# Redesigning a nanobody against AcrIIC3

The target is the protein AcrIIC3: MSMKEHTKISPDTRRKVRKRDKDCCILCGRPWYLECAHYISRAQGGMGIPENLVMLCRDCHFKYDNGGYREEFKKYIRDYLNSTYKNWDEKKLVYDKYSWVGGSDED

The starting nanobody, numbered sequentially along its chain: QVQLVESGGGLVQAGGSLRLSCAASGSISGVLRAGWYRQAPGKQRELVAAIFSRGTILYADSVKGRFTLSRDNAKNTVYLQMNSLKPEDTAVYYCNVRDSDLYWGQGTQVTVSS

Here is the predicted structure of the unmutated complex.
């Protein structure tokens, strides 16, 4: 599968993330204008998996992607995801085209 | 099954201070997020401050430097110290805790007179 396919958010994944996040923005708690946001962006190879996704309202999502709040919000989202998943590893959220090779060591 | 009880609200003059408390009926250690939201009449509920599981604290821009959020896991309580209060801070303040579910308190009124 290509990077485009691995970074895409499937409808099933979107539903799982929305349910996990209780239909609310994980930062501000707003329940309206929700978007499913990549923690590590698609452009950087961030996969469309729940471990890399959070529900953000449109305003918080915009501030994360385009505003001066990116590094601040990154810390909050990382804390949230790291606390949500037992073995969360930020390094494993990026698509690696060589990870499918049989017998490869886990880094 | 967490119940949240807020206290510490009231009427205060501008420039004054209040300390809000949110007592939880169960353990709040390890919750994903705990904090305070507020809602003024005719406005949407907004985040005031939240502490995440690992201790990272998010403040709304309008309260940075004036409000301090803290957590006492031994007492299962979240505190909001509000200093330098302004009439714009007048609202009902709600405690919120997120673990596997999302819990809200019933709210406590804060009124700041000019």
């Amino acid at each position: 599968m290509s990077m485009k396919e691995h970074t895409k958010i499937s409808p099933d994944t979107r539903r799982k993330v929305r349910k996990r996040d209780k239909d609310c923005c994980i930062l501000c708690g707003r329940p309206w204008y929700l978007e499913c946001a990549h923690y590590i962006s698609r452009a950087q190879g961030g996969m469309g998996i729940p471990e890399n996704l959070v529900m953000l309202c449109r305003d918080c999502h915009f501030k994360y992607d385009n505003g001066g709040y990116r590094e601040e919000f990154k810390k909050y989202i990382r804390d949230y995801l790291n606390s949500t998943y037992k073995n969360w590893d930020e390094k494993k959220l990026v698509y690696d085209k060589y990870s499918w090779v049989g017998g490869s060591d886990e880094d | 099954q967490v119940q949240l009880v807020e206290s510490g609200g009231g009427l205060v003059q501008a420039g004054g201070s209040l300390r809000l408390s949110c007592a939880a009926s169960g353990s709040i250690s390890g919750v994903l997020r705990a904090g305070w939201y507020r809602q003024a009449p005719g406005k949407q509920r907004e985040l005031v401050a939240a502490i995440f599981s690992r201790g990272t604290i998010l403040y709304a821009d309008s309260v940075k430097g004036r409000f301090t959020l803290s957590r006492d896991n031994a007492k299962n309580t979240v505190y909001l110290q509000m200093n330098s209060l302004k009439p714009e801070d007048t609202a009902v303040y709600y405690c919120n805790v997120r673990d596997s579910d999302l819990y809200w308190g019933q709210g406590t009124q804060v009124t700041v007179s000019s």

Every structure and binding effect here is computed rather than measured.

## 1. Positions 58 and 102

Which way does binding move when the binder changes leucine 58 to methionine and leucine 102 to isoleucine?

Prediction: Upward. Binding improves greatly.

In the binder's CDR2 loop, Leu58 rests against the target's Leu27 and Tyr76. The longer, flexible methionine keeps both and also reaches Phe73, probably filling this hydrophobic patch better. In CDR3, Ile102 meets target Lys22 as leucine does. Binder Arg33 and Tyr37 also gain hydrogen bonds to the target backbone at Leu27 and Cys28, respectively. This variant cannot separate the two substitutions, and both enter the working design.

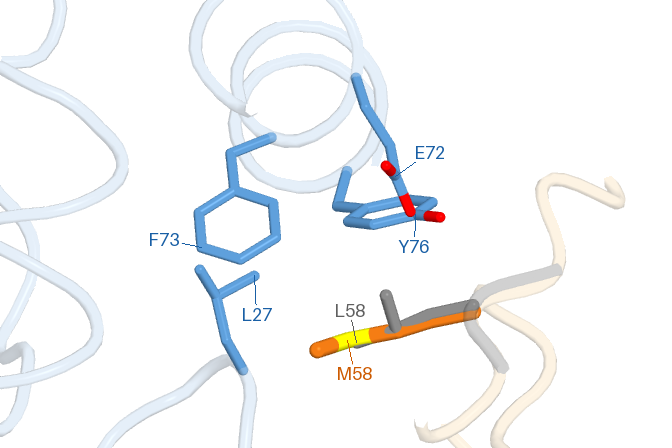
Leucine 58 (gray) to methionine (orange), with target Leu27, Glu72, Phe73 and Tyr76 (blue). Dashes in these pictures mark polar contacts in a single prediction; a bond that most other predictions lack is treated as absent in the text.

## 2. Position 52

Is the interaction likely to be reinforced by changing phenylalanine 52 to leucine?

Prediction: No, likely undermined, and severely.

Phe52 in CDR2 lies against Tyr76, Asp79 and Tyr80 on a helical stretch of the target. With leucine, no reliable bound arrangement emerges. A smaller, nonaromatic side chain may cover these tyrosines poorly. Phe52 stays.

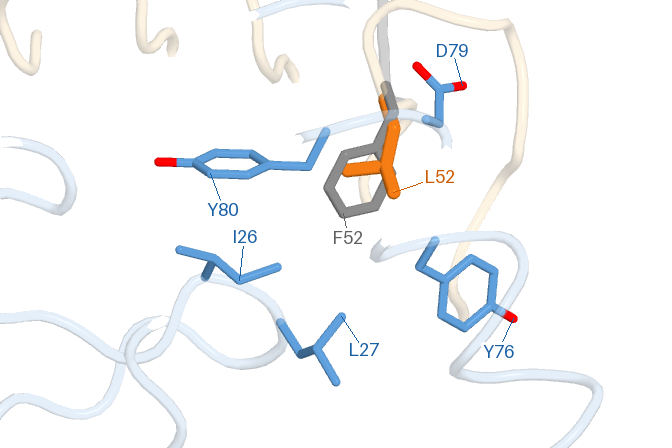
Phenylalanine 52 to leucine, overlaid on the working design's pose, near target Tyr76, Asp79 and Tyr80.

## 3. Position 59

Is the tyrosine 59 to lysine variant a weaker or stronger partner?

Prediction: Apparently neither.

Tyr59 in CDR2 only grazes target Tyr76, and lysine brushes Glu72 and Tyr76 just as lightly, suggesting a peripheral position. Elsewhere, binder Ile102 gains contact with target Cys24, while binder Ile57 loses its backbone hydrogen bond to Tyr76. The working design keeps tyrosine.

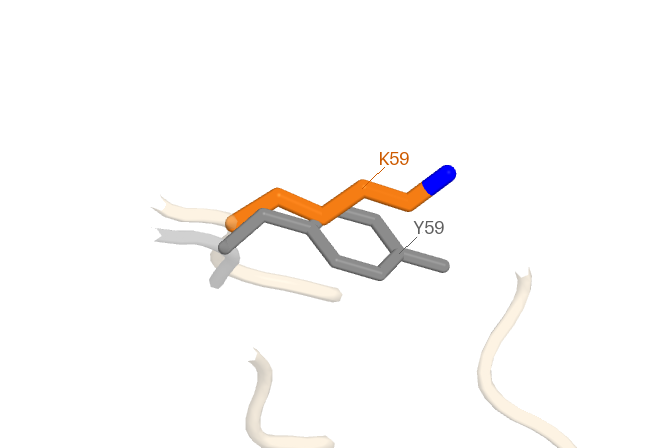
Tyrosine 59 to lysine, with no target residue near enough to show.

## 4. Positions 33 and 98

How does binding shift with arginine 33 to phenylalanine and arginine 98 to asparagine?

Prediction: Downward. Binding deteriorates sharply.

Arg33 in CDR1 hydrogen-bonds to the target backbone at Ile26 and Leu27. Arg98 in CDR3 bonds to target Tyr80 and the Asp21 backbone, and leans on Asp21 and Lys22. The variant cannot be placed confidently on the target. Phenylalanine's ring cannot replace arginine's hydrogen bonds, and asparagine has less reach, so either substitution could be responsible. Neither is kept.

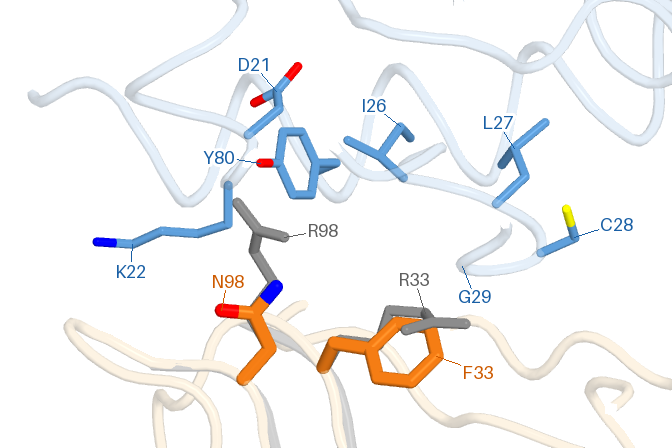
Arginine 33 to phenylalanine and arginine 98 to asparagine, overlaid on the working design's pose, near target Asp21, Ile26, Leu27 and Tyr80.

## 5. Position 53

Is changing serine 53 to glycine likely to reinforce the interaction?

Prediction: Yes, likely reinforced.

This CDR2 residue bonds to target Asp79 through its backbone, which glycine can still do. Binder Gly55 gains a backbone hydrogen bond to Asp79, although binder Arg54 and Ile57 lose bonds to target Asn82 and Tyr76, respectively. Removing the side chain may help the loop settle around the aspartate. Gly53 joins the working design.

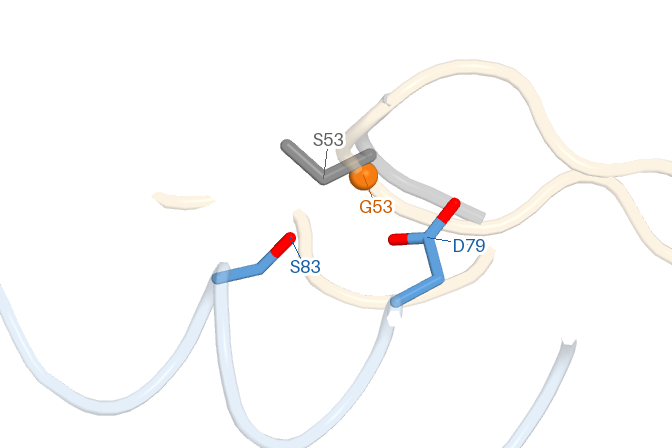
Serine 53 to glycine, beside target Asp79 and Ser83.

## 6. Position 56

Does threonine 56 to serine make a weaker or stronger partner?

Prediction: Stronger, it appears.

Serine preserves this CDR2 position's backbone and side-chain hydrogen bonds to target Asp79, along with its contacts with Lys75 and Tyr76. Packing against Asp79 drops away, while binder Ile57 regains its backbone bond to Tyr76. The hydroxyl seems to be the useful part, and shedding threonine's methyl may ease the fit. Ser56 is carried forward.

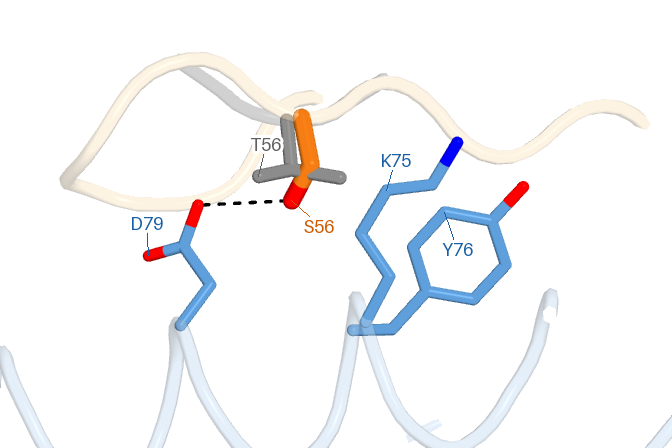
Threonine 56 to serine, with target Lys75, Tyr76 and Asp79.

## 7. Position 58

In which direction does methionine 58 to leucine take binding?

Prediction: Downward. Binding deteriorates.

Leucine still meets target Leu27 and Tyr76 but misses Phe73, and binder Leu32 loses contact with target Thr84. Because Ile102 remains, this reversal isolates a contribution from methionine, plausibly its longer reach. Met58 stays.

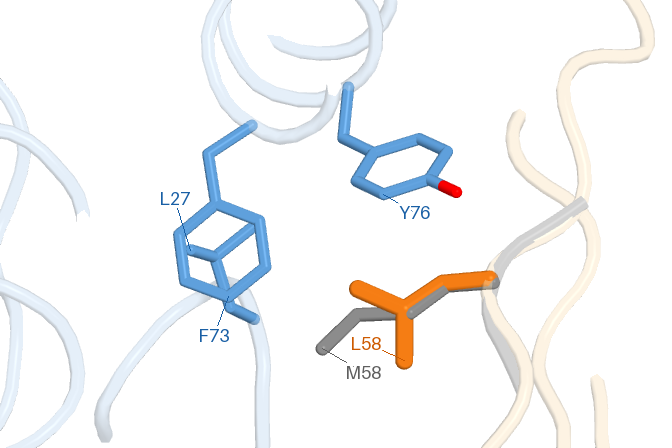
Methionine 58 to leucine, with target Leu27, Phe73 and Tyr76.

## 8. Positions 57 and 98

Are isoleucine 57 to aspartate and arginine 98 to threonine likely to reinforce the interaction?

Prediction: No, likely greatly undermined.

In the working design, the Ile57 backbone bonds to target Tyr76, and Arg98 bonds to the backbone of target Asp21. The variant yields no dependable complex. Adding a negative charge and removing a positive one may suit this aspartate-bearing surface poorly, but the individual effects are unresolved. Both substitutions are dropped.

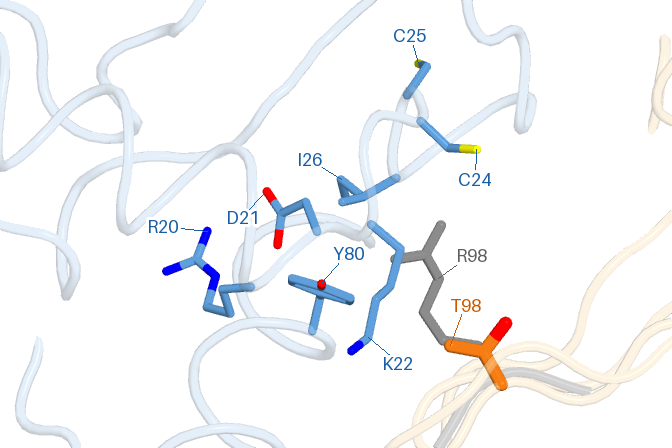
Arginine 98 to threonine, overlaid on the working design's pose, near target Asp21, Lys22 and Tyr80.

## 9. Position 52

With Gly53 and Ser56 now present, does phenylalanine 52 to leucine make a weaker or stronger partner?

Prediction: Much weaker, it appears.

Binder Phe52 still covers target Tyr76, Asp79 and Tyr80, and leucine again leaves the binding geometry uncertain. The revised loop seems to depend on the ring too, so Phe52 remains.

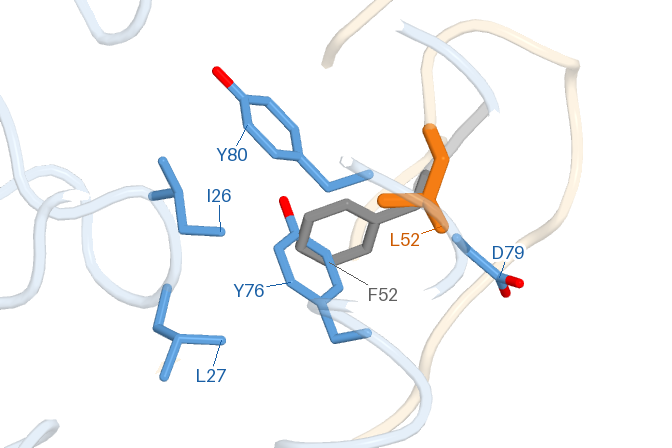
Phenylalanine 52 to leucine, with target Ile26, Leu27, Tyr76, Asp79 and Tyr80.

## 10. Positions 32 and 101

Which way does binding go with leucine 32 to phenylalanine and aspartate 101 to proline?

Prediction: Downward, by a large margin.

Leu32 in CDR1 nestles against target Tyr80, Ser83 and Thr84, whereas Asp101 in CDR3 only skims Lys22. No trustworthy pose emerges for the variant. The ring might crowd the helix, or proline might distort CDR3. The working design takes neither.

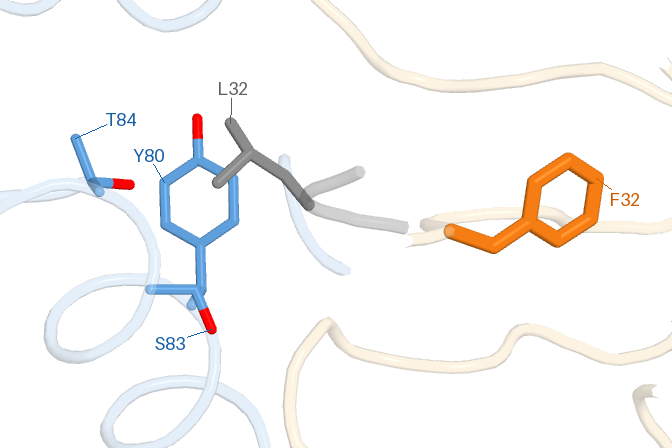
Leucine 32 to phenylalanine, overlaid on the working design's pose, near target Tyr80, Ser83 and Thr84.

## 11. Position 54

Is the interaction likely to be reinforced by arginine 54 to serine?

Prediction: No, likely heavily undermined.

Arg54 in CDR2 lies along target Asp79 and Asn82 and hydrogen-bonds to Asn82. Serine keeps the backbone bond to Asp79 and adds a side-chain bond there, but gives up the packing and all contact with Asn82. The new bond apparently cannot replace what a long side chain supplies. Arg54 is retained.

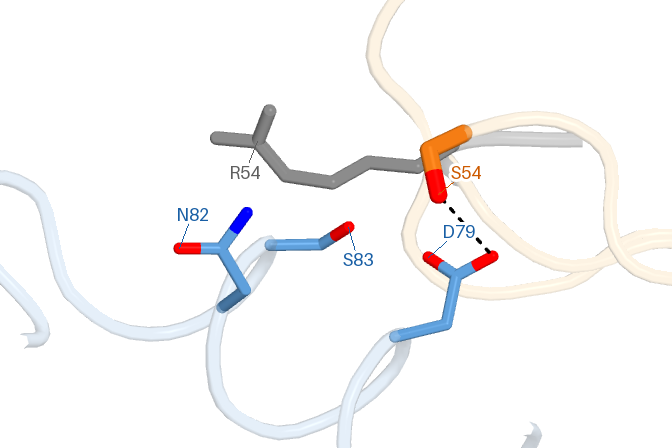
Arginine 54 to serine, with target Asp79, Asn82 and Ser83.

## 12. Position 53

Is the glycine 53 to leucine variant a weaker or stronger partner?

Prediction: Far weaker, it appears.

Leucine touches target Ser83, but this position's backbone bond to Asp79 disappears, as does the contact between binder Leu32 and target Thr84. The added bulk probably displaces the loop from the helix. Gly53 stays.

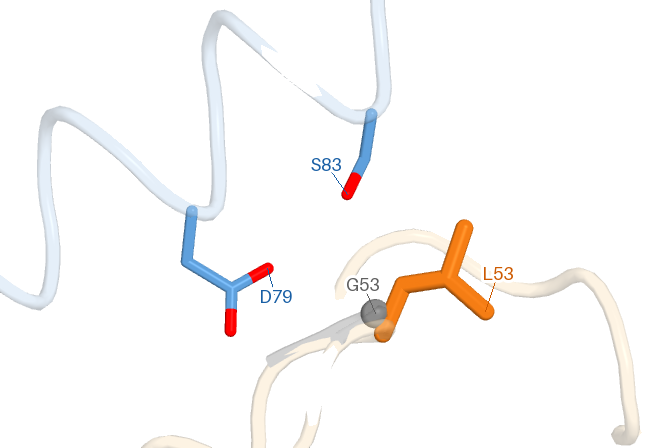
Glycine 53 to leucine, beside target Asp79 and Ser83.

## 13. Position 58

How does binding respond to methionine 58 to valine?

Prediction: It deteriorates steeply.

Binder Met58 spans target Leu27, Phe73 and Tyr76, while the valine variant has no convincing placement. Valine is shorter than leucine and branches next to the backbone, so the order of methionine, leucine, then valine is consistent with a need for reach. Methionine is kept.

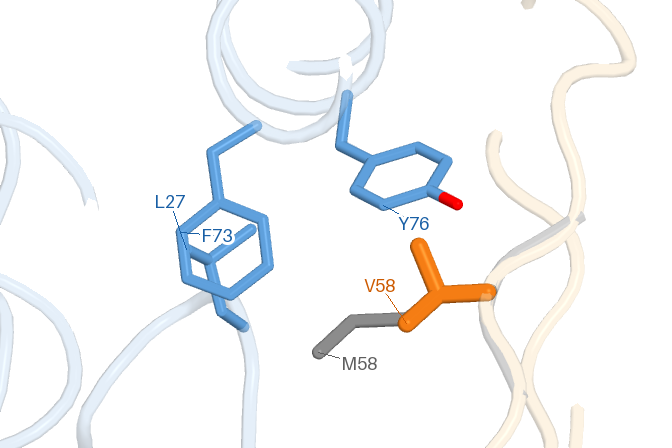
Methionine 58 to valine, overlaid on the working design's pose, near target Leu27, Phe73 and Tyr76.

## 14. Position 53

Is returning glycine 53 to serine likely to reinforce the interaction?

Prediction: No, likely undermined.

The backbone bond to target Asp79 survives, but binder Leu32 loses touch with target Thr84. Serine costs less than leucine, suggesting that the penalty here grows with side-chain size. The working design keeps glycine.

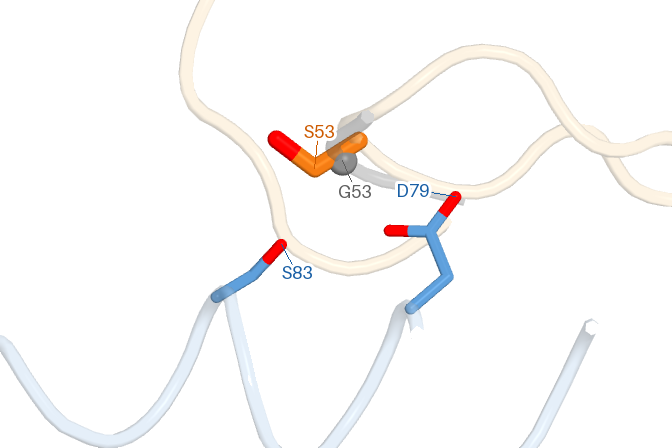
Glycine 53 to serine, beside target Asp79 and Ser83.

## 15. Position 52

Does phenylalanine 52 to tryptophan give a weaker or stronger partner?

Prediction: Weaker, it appears.

Tryptophan retains the contacts with target Tyr76, Asp79 and Tyr80 and adds Leu27. Binder Ser56 gains packing against Asp79, while binder Leu32 loses target Thr84. These contacts do not clearly explain the decline. The larger ring fares better than leucine but may fit less comfortably than phenylalanine, which stays.

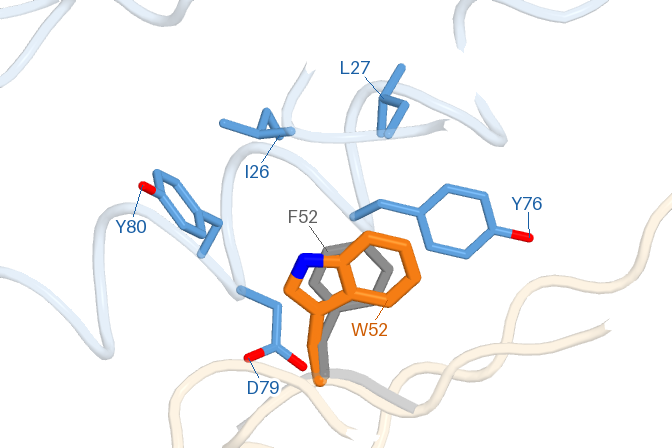
Phenylalanine 52 to tryptophan, with target Leu27, Tyr76, Asp79 and Tyr80.

## 16. Position 98

In which direction does arginine 98 to tryptophan move binding?

Prediction: Upward. Binding improves.

Arginine's hydrogen bond to the target's Asp21 backbone gives way to tryptophan packing against Cys24, Ile26 and Tyr80. Binder Ser100 loses its backbone bond to target Lys22, while binder Ser56 gains packing against Asp79. Covering a largely nonpolar patch with a broad ring seems to outweigh the lost bonds. Trp98 is adopted.

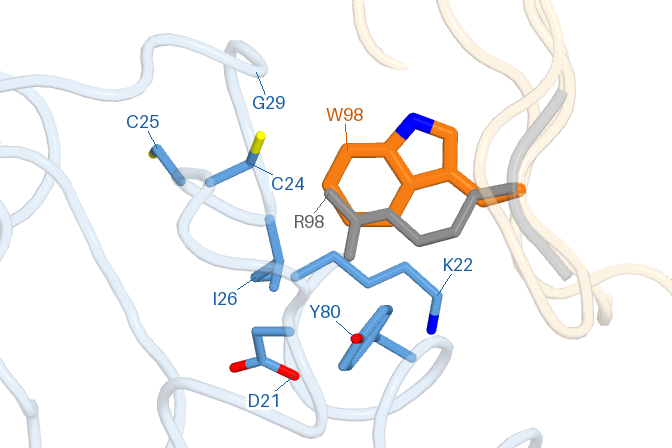
Arginine 98 to tryptophan, with target Asp21, Cys24, Ile26 and Tyr80.

## What AcrIIC3 wants from a binder

The best design overall carries Gly53, Ser56, Met58, Trp98 and Ile102: QVQLVESGGGLVQAGGSLRLSCAASGSISGVLRAGWYRQAPGKQRELVAAIFGRGSIMYADSVKGRFTLSRDNAKNTVYLQMNSLKPEDTAVYYCNVWDSDIYWGQGTQVTVSS

It is predicted to bind far better than the starting nanobody, with a confidently modelled interface.

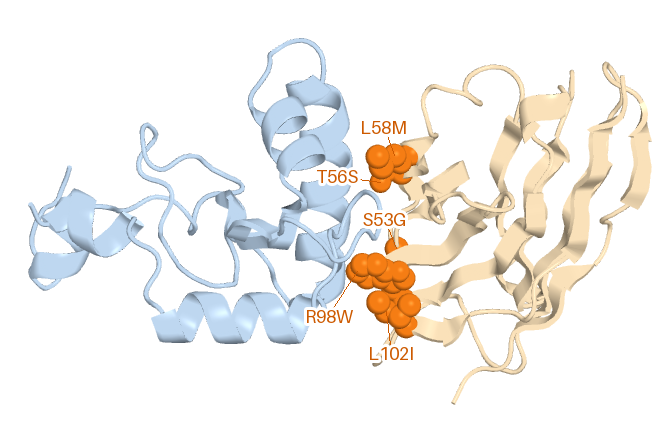
The final complex, with the target pale blue, the binder pale orange and substituted side chains as orange spheres.

The predictions favor a CDR2 that hugs the target helix, with the backbone of binder residues 53 to 56 hydrogen-bonding to Asp79. They prefer glycine at 53, a long arginine at 54 and a small hydroxyl-bearing serine at 56. Around this polar center they favor well-fitted hydrophobic side chains: phenylalanine at 52 against the target's tyrosines, methionine at 58 reaching Phe73, and tryptophan at 98 over Cys24, Ile26 and Tyr80.

Binder Leu32, Arg33 and Tyr37 extend the modelled interface, as does a salt bridge from binder Lys64 to target Glu72, though none is tested alone. The predictions argue against bulk at 53, shorter side chains at 54 and 58, and removing or enlarging the ring at 52.